Student: The target is isoform 2 of the putative high affinity immunoglobulin gamma Fc receptor IB, from Catarrhini.

Target sequence: MWFLTTLLLWVPVDGQVDTTKAVITLQPPWVSVFQEETVTLHCEVLHLPGSSSTQWFLNGTATQTSTPSYRITSASVNDSGEYRCQRGLSGRSDPIQLEIHRGWLLLQVSSRVFMEGEPLALRCHAWKDKLVYNVLYYRNGKAFKFFHWNSNLTILKTNISHNGTYHCSGMGKHRYTSAGISQYTVKELFPAPVLNASVTSPLLEGNLVTLSCETKLLLQRPGL

Starting minibinder: DDDDDDDEMDYENYKELLEILKLYAGDGEAREILKEFIDEDDDEYTAVYFVEQGDNQILFIIKKDGDDVELKVFFIDDDDDVDQYIYRIKADQ

Structure prediction before any mutation:
């Protein structure tokens, strides 16, 4: 006659905790630099206390650096590679490919992978910041922008038409110096569900980097 | 002090290049560009020339690769936008 019926409601108490990956940012923001230049990588995590320890990985190998900043004070060719970081309980970051180059002219880009609508910054960078003039920027072998005196170029709102291989050319100060050498850079966009394609871009002689652009089905990542 | 016969001999292997440069830059500028270009003795050489004539801005990029010459001509408007034309020429023509 007397019984207590306890109604237990199963409530999922585990909120969907968004896993926050660490994000690497570069200072200066270029994914390629000349030998002997300084590059600093910053490992950032949303909502992280500033005292959390950092792990840095170069080409999959853990480094001895535990600071939020990874400073390369005089880049060498051996500093080229795939960087990842992780802070505290964060997910490991997406990789960033840092490339260390020799030569007199280097086309620098702010990133090799963009989502549509993000800006694309380009810099036709001369060794030791030497004067360069009559600068042309090219997309897929076609010149599209000229600067009499060297200047950075920013495409403010990228779209699929900005995919392709980029290079730059320019004239050094010395009259008998030929037109500059450019670096190929390939932008990958977040693919539409209908198109999965592979694109391979050639490299210019004297600044040889083999780049391939593959359009893959990628999972959209929330939260920047 | 310049001798016209010397200038003519300097141009003998680049007649087609000279005629194309004349189309864009006129006779005097084209000859001056070519004279500077042929002074280089390398088998591989790239030169860049900027020409302003009135409102026209024209950039020439001339690449030598053995007997092959590639001339790129760039028209630059007031917004620094570029139209380009490419000519491929044998140096012996």
């Amino acid at each position: 006659m007397w019984f207590l019926t306890t109604l237990l409601l199963w409530v999922p108490v585990d909120g969907q905790v968004d896993t926050t990956k660490a994000v690497i940012t570069l200072q200066p923001p270029w994914v390629s630099v000349f030998q002997e230049e300084t590059v600093t990588l910053h490992c950032e995590v949303l909502h992280l206390p500033g005292s959390s320890s950092t792990q840095w990985f170069l080409n999959g190998t853990a480094t001895q650096t535990s600071t939020p900043s990874y400073r390369i004070t005089s880049a060498s060719v051996n500093d080229s590679g795939e960087y990842r970081c992780q802070r505290g309980l964060s997910g490991r970051s997406d990789p960033i490919q840092l490339e260390i180059h020799r030569g007199w002219l280097l086309l620098q880009v702010s990133s090799r992978v963009f989502m549509e609508g993000e800006p694309l910054a380009l810099r036709c960078h001369a060794w030791k910041d030497k004067l360069v003039y009559n600068v042309l920027y090219y997309r897929n072998g076609k010149a599209f922008k000229f600067f009499h005196w060297n200047s950075n170029l920013t495409i403010l709102k990228t779209n699929i038409s900005h995919n392709g291989t980029y290079h730059c050319s320019g004239m050094g100060k010395h009259r008998y110096t030929s037109a500059g050498i450019s670096q190929y850079t390939v932008k990958e966009l977040f693919p539409a569900p209908v198109l999965n394609a592979s694109v391979t871009s050639p490299l210019l002689e004297g600044n040889l980097v083999t780049l391939s652009c593959e359009t893959k089905l990628l999972l959209q990542r929330p939260g920047l | 002090d310049d001798d016209d016969d010397d200038d003519e001999m300097d141009y003998e292997n680049y007649k087609e290049l000279l005629e194309i440069l004349k189309l864009y830059a006129g006779d005097g500028e084209a000859r001056e560009i070519l004279k500077e270009f042929i002074d280089e003795d390398d088998d591989e050489y790239t030169a860049v020339y900027f020409v302003e004539q009135g409102d026209n801005q024209i950039l020439f990029i001339i690449k030598k690769d053995g007997d092959d010459v590639e001339l790129k001509v760039f028209f630059i408007d007031d917004d620094d936008d570029v139209d380009q034309y490419i000519y491929r020429i044998k140096a012996d023509q």

Tutor: All structures and binding effects here are computed, with nothing measured.

Student: For the first step, does I61M/K63E strengthen or weaken the complex?

Tutor: Strengthens it, in the prediction, so this becomes the reference. On binder strand 2, I61 grazes target L136 and Y138; the more flexible methionine also brushes target S169, and the pose shifts. Neither lysine nor glutamate at 63 makes steady contact. These small differences don't reveal which mutation helps.

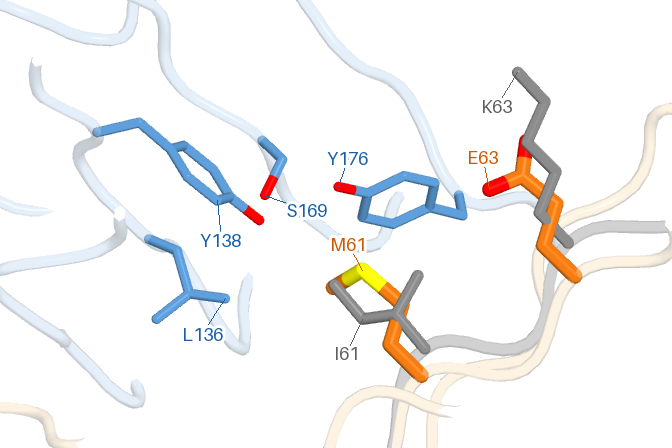
I61M/K63E near target L136, Y138 and S169, with old side chains gray, new ones orange and target residues blue. Dashes in these pictures mark polar contacts in a single prediction; the text follows the consensus of the predictions, so the two can differ.

Student: With F74M, is binding tightened or loosened?

Tutor: Loosened, by the look of the model. On strand 3, F74 rests against target L136 and A143. Methionine keeps only L136, and binder V82 loses its own contact with that leucine. The broad ring probably fills this hydrophobic patch better.

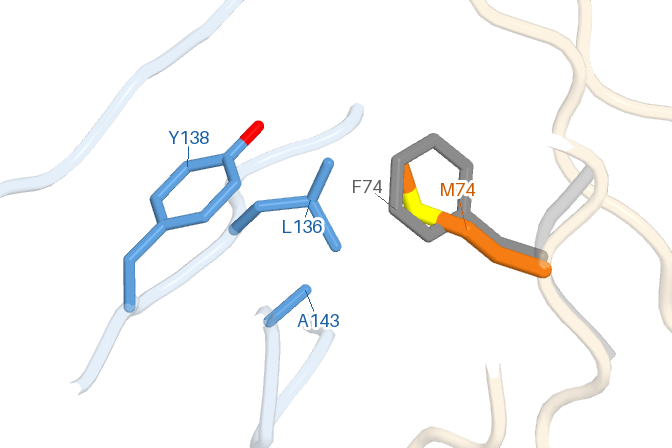
F74M beside target L136, Y138 and A143.

Student: Is D42N harmful or helpful?

Tutor: Neither, the prediction suggests. This loop position has no steady target contact, charged or neutral. The pose moves and binder L59 leaves target F146, at no evident cost. The reference stays.

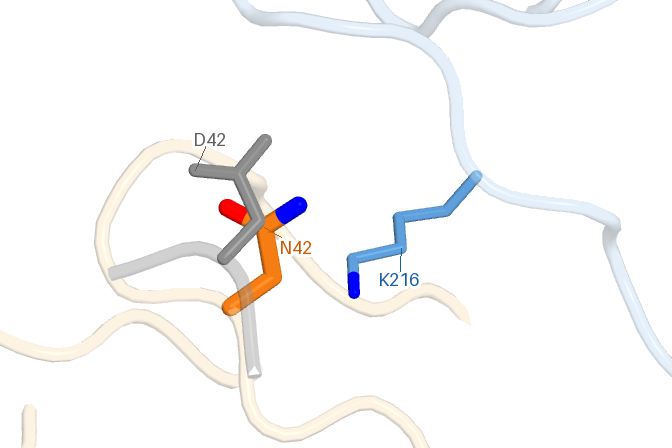
D42N with target K216, the old binder laid onto the new pose.

Student: What does V48A/F74E do to the complex?

Tutor: Weakens it greatly in the model, leaving no reliable pose. V48, on strand 1, had leaned on target M171, and F74 on target L136 and A143. Shrinking one hydrophobic group and replacing the other with a charge could both hurt, but their effects can't be separated.

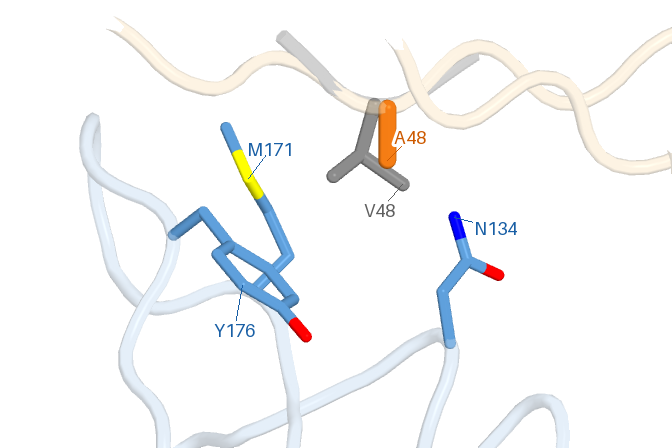
V48A near target N134, M171 and Y176, laid onto the earlier pose.

Student: Does V48M tighten or loosen binding?

Tutor: It is predicted to tighten it. Valine reached only target M171. Methionine lies against target N134, S169, G170 and M171, and gains a backbone hydrogen bond with N134. The pose shifts and binder Q84 loses target K142, but the longer, pliable side chain seems to more than compensate. This is the new reference.

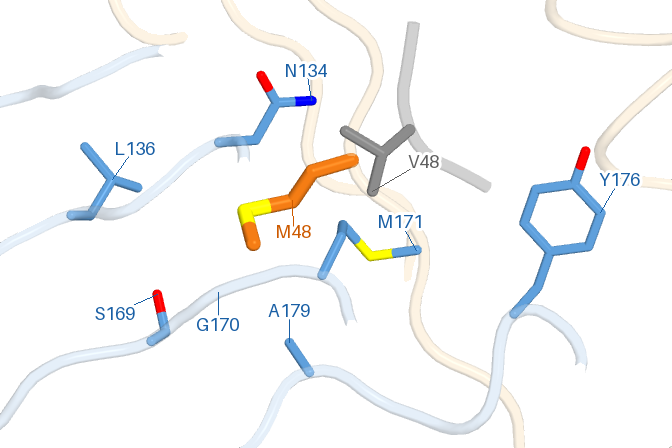
V48M among target N134, S169, G170 and M171.

Student: Is Y45H/D80Y harmful or helpful?

Tutor: Helpful, as modelled, and both are carried forward. On strand 4, tyrosine keeps the aspartate's backbone hydrogen bond to target F146 and adds packing against it. On strand 1, position 45 trades a light touch on target Y176 for one on T177. Binder T46 also gains a backbone hydrogen bond to target A179. Neither mutation can be credited alone.

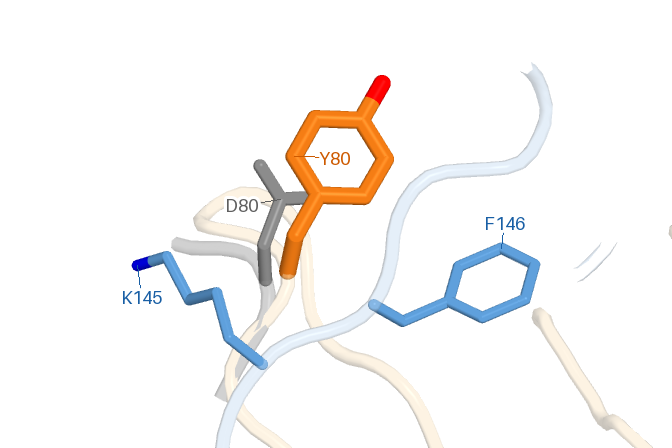
D80Y beside target K145 and F146.

Student: Does T46S strengthen or weaken the complex?

Tutor: Weakens it, by prediction. Threonine both packs against target A179 and pairs with its backbone. Serine does neither, meeting target Y176 in a shifted pose. Threonine's branched shape, which suits strands, may help seat this edge. The reference keeps it.

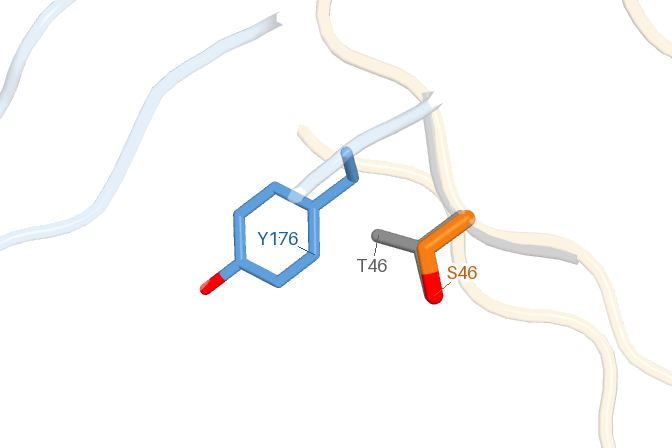
T46S near target Y176, the old binder laid onto the new pose.

Student: With F50Y/Y80G, is binding tighter or looser?

Tutor: Seemingly neither, in the model, so the reference stands. At 50, on strand 1, either ring contacts target F146 and H148. Glycine at 80 gives up the packing on F146 but keeps the backbone bond. The pose shifts, and binder T46 loses its hydrogen bond to target A179.

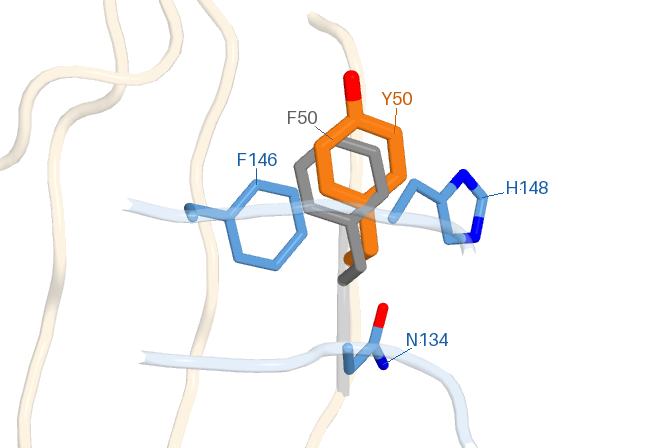
F50Y beside target N134, F146 and H148.

Student: Is Y80G alone harmful or helpful?

Tutor: Apparently neither, as computed, and Y80 stays. Again the backbone bond to target F146 survives, while the ring's packing and binder T46's bond to target A179 disappear. Neither lost contact seems essential, which cautions against using them to explain the gain from Y45H/D80Y.

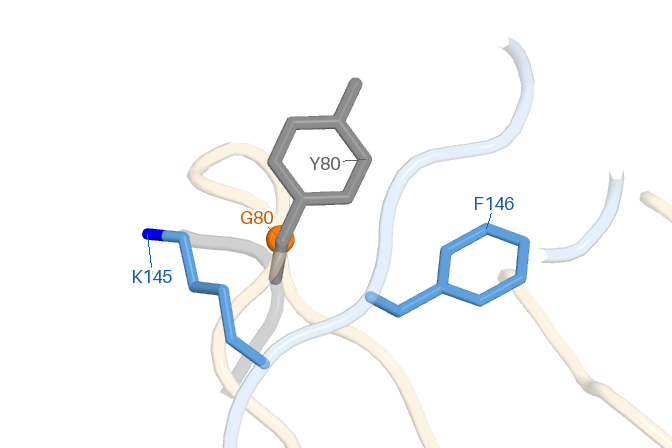
Y80G beside target K145 and F146.

Student: Is the complex stronger or weaker with M48W/V82Y?

Tutor: Predicted to be far weaker, with no dependable pose. M48 had fitted against target N134 and S169 through M171, and V82, on strand 4, against target A143 through F146. Large, rigid rings may crowd these sites, though either mutation could be responsible.

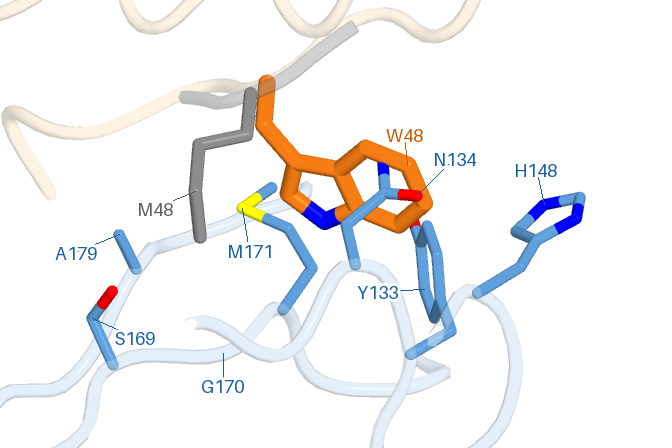
M48W among target N134, S169, G170 and M171, laid onto the earlier pose.

Student: Does T46S/M61V tighten or loosen binding?

Tutor: Loosens it sharply, by the look of the prediction. Serine only grazes target A179, valine loses methionine's light contacts with target Y138 and S169, and binder M48 loses its hydrogen bond to target N134. T46S alone costs less, so shortening 61 probably adds to the damage.

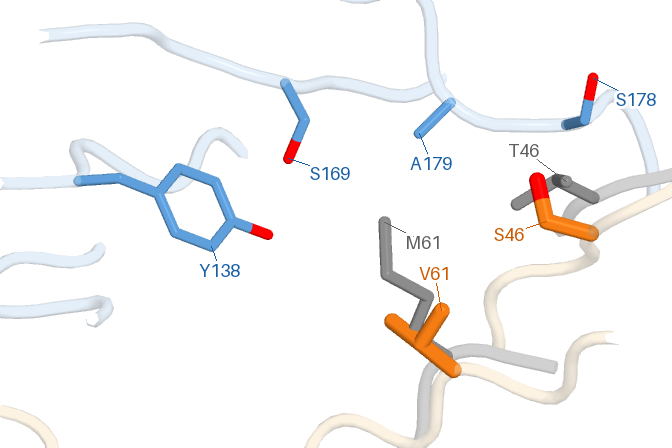
T46S/M61V near target Y138, S169, S178 and A179.

Student: Is T46D/I76F harmful or helpful?

Tutor: Very harmful in the model, which finds no convincing pose. T46 had rested on target A179, and I76, on strand 3, on target F146. A charge beside alanine or extra bulk beside phenylalanine could disturb the fit, but this pair doesn't tell us which.

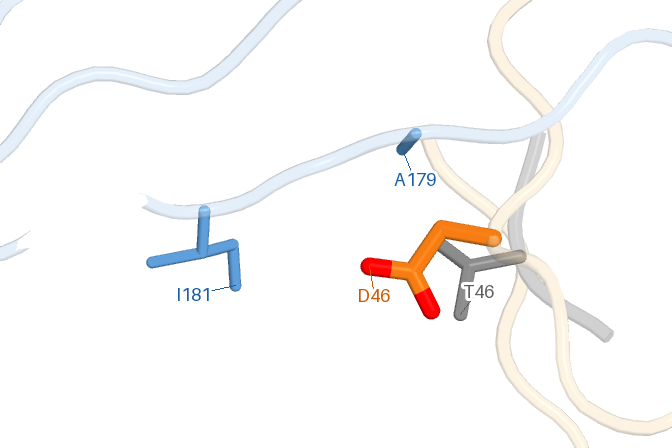
T46D near target A179 and I181, laid onto the earlier pose.

Student: Does H45L/T46V strengthen or weaken the complex?

Tutor: The prediction is that it weakens it. Leucine loses histidine's faint contact with target T177, and valine settles on T177 in place of A179. As the pose shifts, binder M48 loses its bond to target N134 and its packing on S169. Valine is branched like threonine, so the hydroxyl may matter too, although H45L clouds that inference.

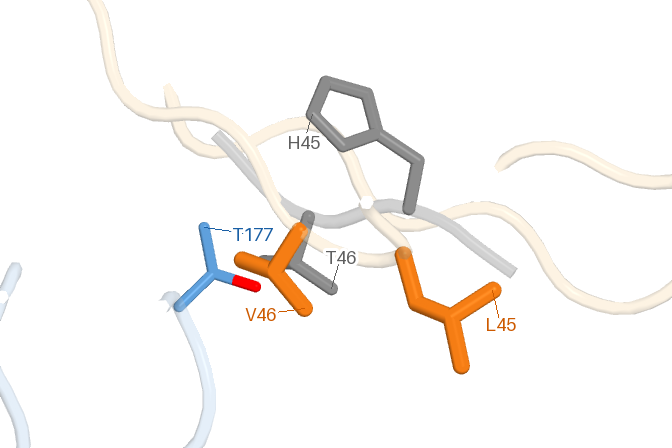
H45L/T46V near target T177, the old binder laid onto the new pose.

Student: With F74M/I76F, is binding tightened or loosened?

Tutor: Greatly loosened, as modelled. M74 again keeps target L136 but loses A143, while F76 reaches L136 as well as F146. The pose shifts, and backbone hydrogen bonds vanish from binder T46, D79 and Y80 to target A179, K145 and F146, respectively. Redistributing bulk on strand 3 may pull the flanking contacts out of alignment.

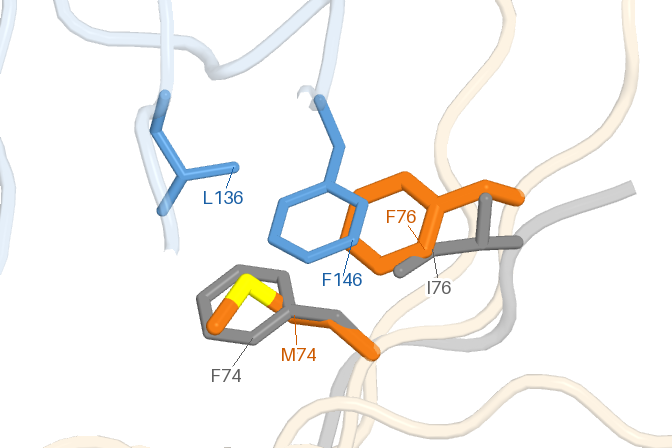
F74M/I76F beside target L136 and F146, the old binder laid onto the new pose.

Student: Does E40N/T46L harm or help?

Tutor: It is predicted to do considerable harm. Loop residue E40 only skims target Y176, whereas asparagine hydrogen bonds to target R175. But leucine at 46 leaves target A179, merely brushing Y176 and T177, and binder M48 loses its bond to target N134. Replacing threonine is a plausible cause, though it isn't isolated here.

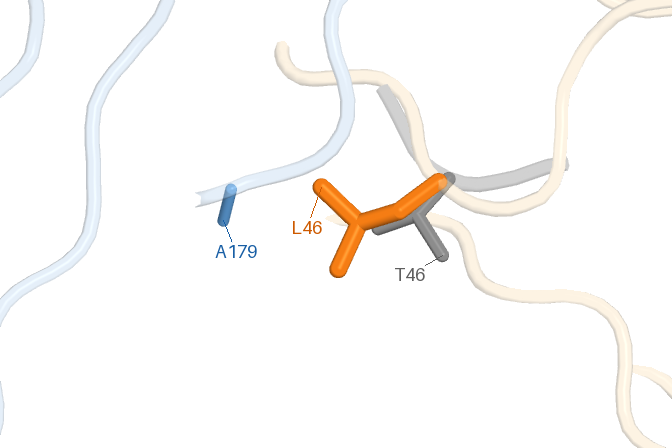
T46L near target A179, the old binder laid onto the new pose.

Student: Does F50Y alone strengthen or weaken the complex?

Tutor: Does neither, according to the model. Tyrosine keeps phenylalanine's contacts with target F146 and H148, so the hydroxyl seems tolerated without adding anything. The pose shifts and binder T46's bond to target A179 goes, again without clear cost. The reference is unchanged.

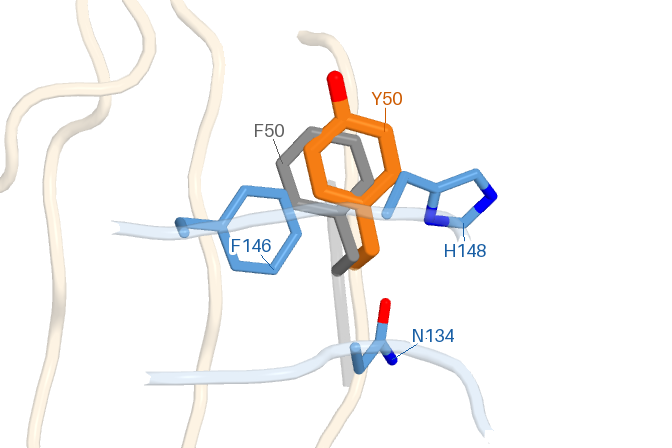
F50Y beside target N134, F146 and H148.

Student: Which design is best overall?

Tutor: The one carrying Y45H/V48M/I61M/K63E/D80Y. It is predicted to bind far better than the start, with a confidently modelled interface.

Final sequence: DDDDDDDEMDYENYKELLEILKLYAGDGEAREILKEFIDEDDDEHTAMYFVEQGDNQILFMIEKDGDDVELKVFFIDDDYDVDQYIYRIKADQ

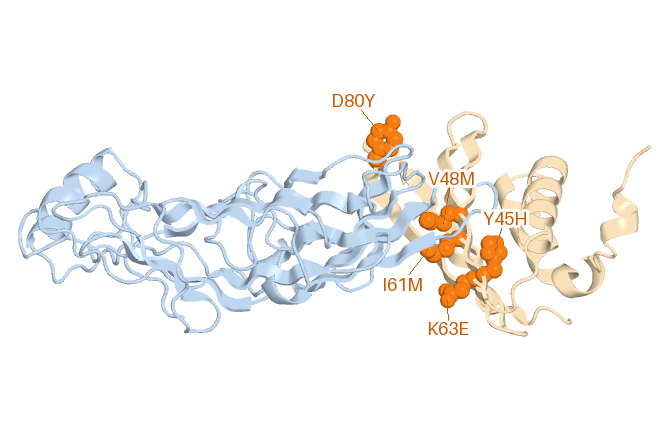
The final complex, with the target pale blue, the binder pale orange and side chains that differ from the start as orange spheres.

Student: What does this target want from a binder?

Tutor: The predictions favor a mostly hydrophobic sheet face. That means flexible methionine at 48 against target N134 and S169 through M171, phenylalanine at 74 over target L136 and A143, and phenylalanine or tyrosine at 50 against target F146 and H148. Binder L59, I76 and V82 surround F146 with aliphatic side chains, and M61 seems worth keeping.

At one edge, they favor threonine at 46 beside target A179. At the other, binder 79 and 80 make backbone bonds with target K145 and F146, needing no ring at 80, while binder D81 forms a salt bridge with K145.

They argue against replacing T46 or F74. Large rings at 48, 76 or 82 also look risky, though that evidence comes only from paired mutations.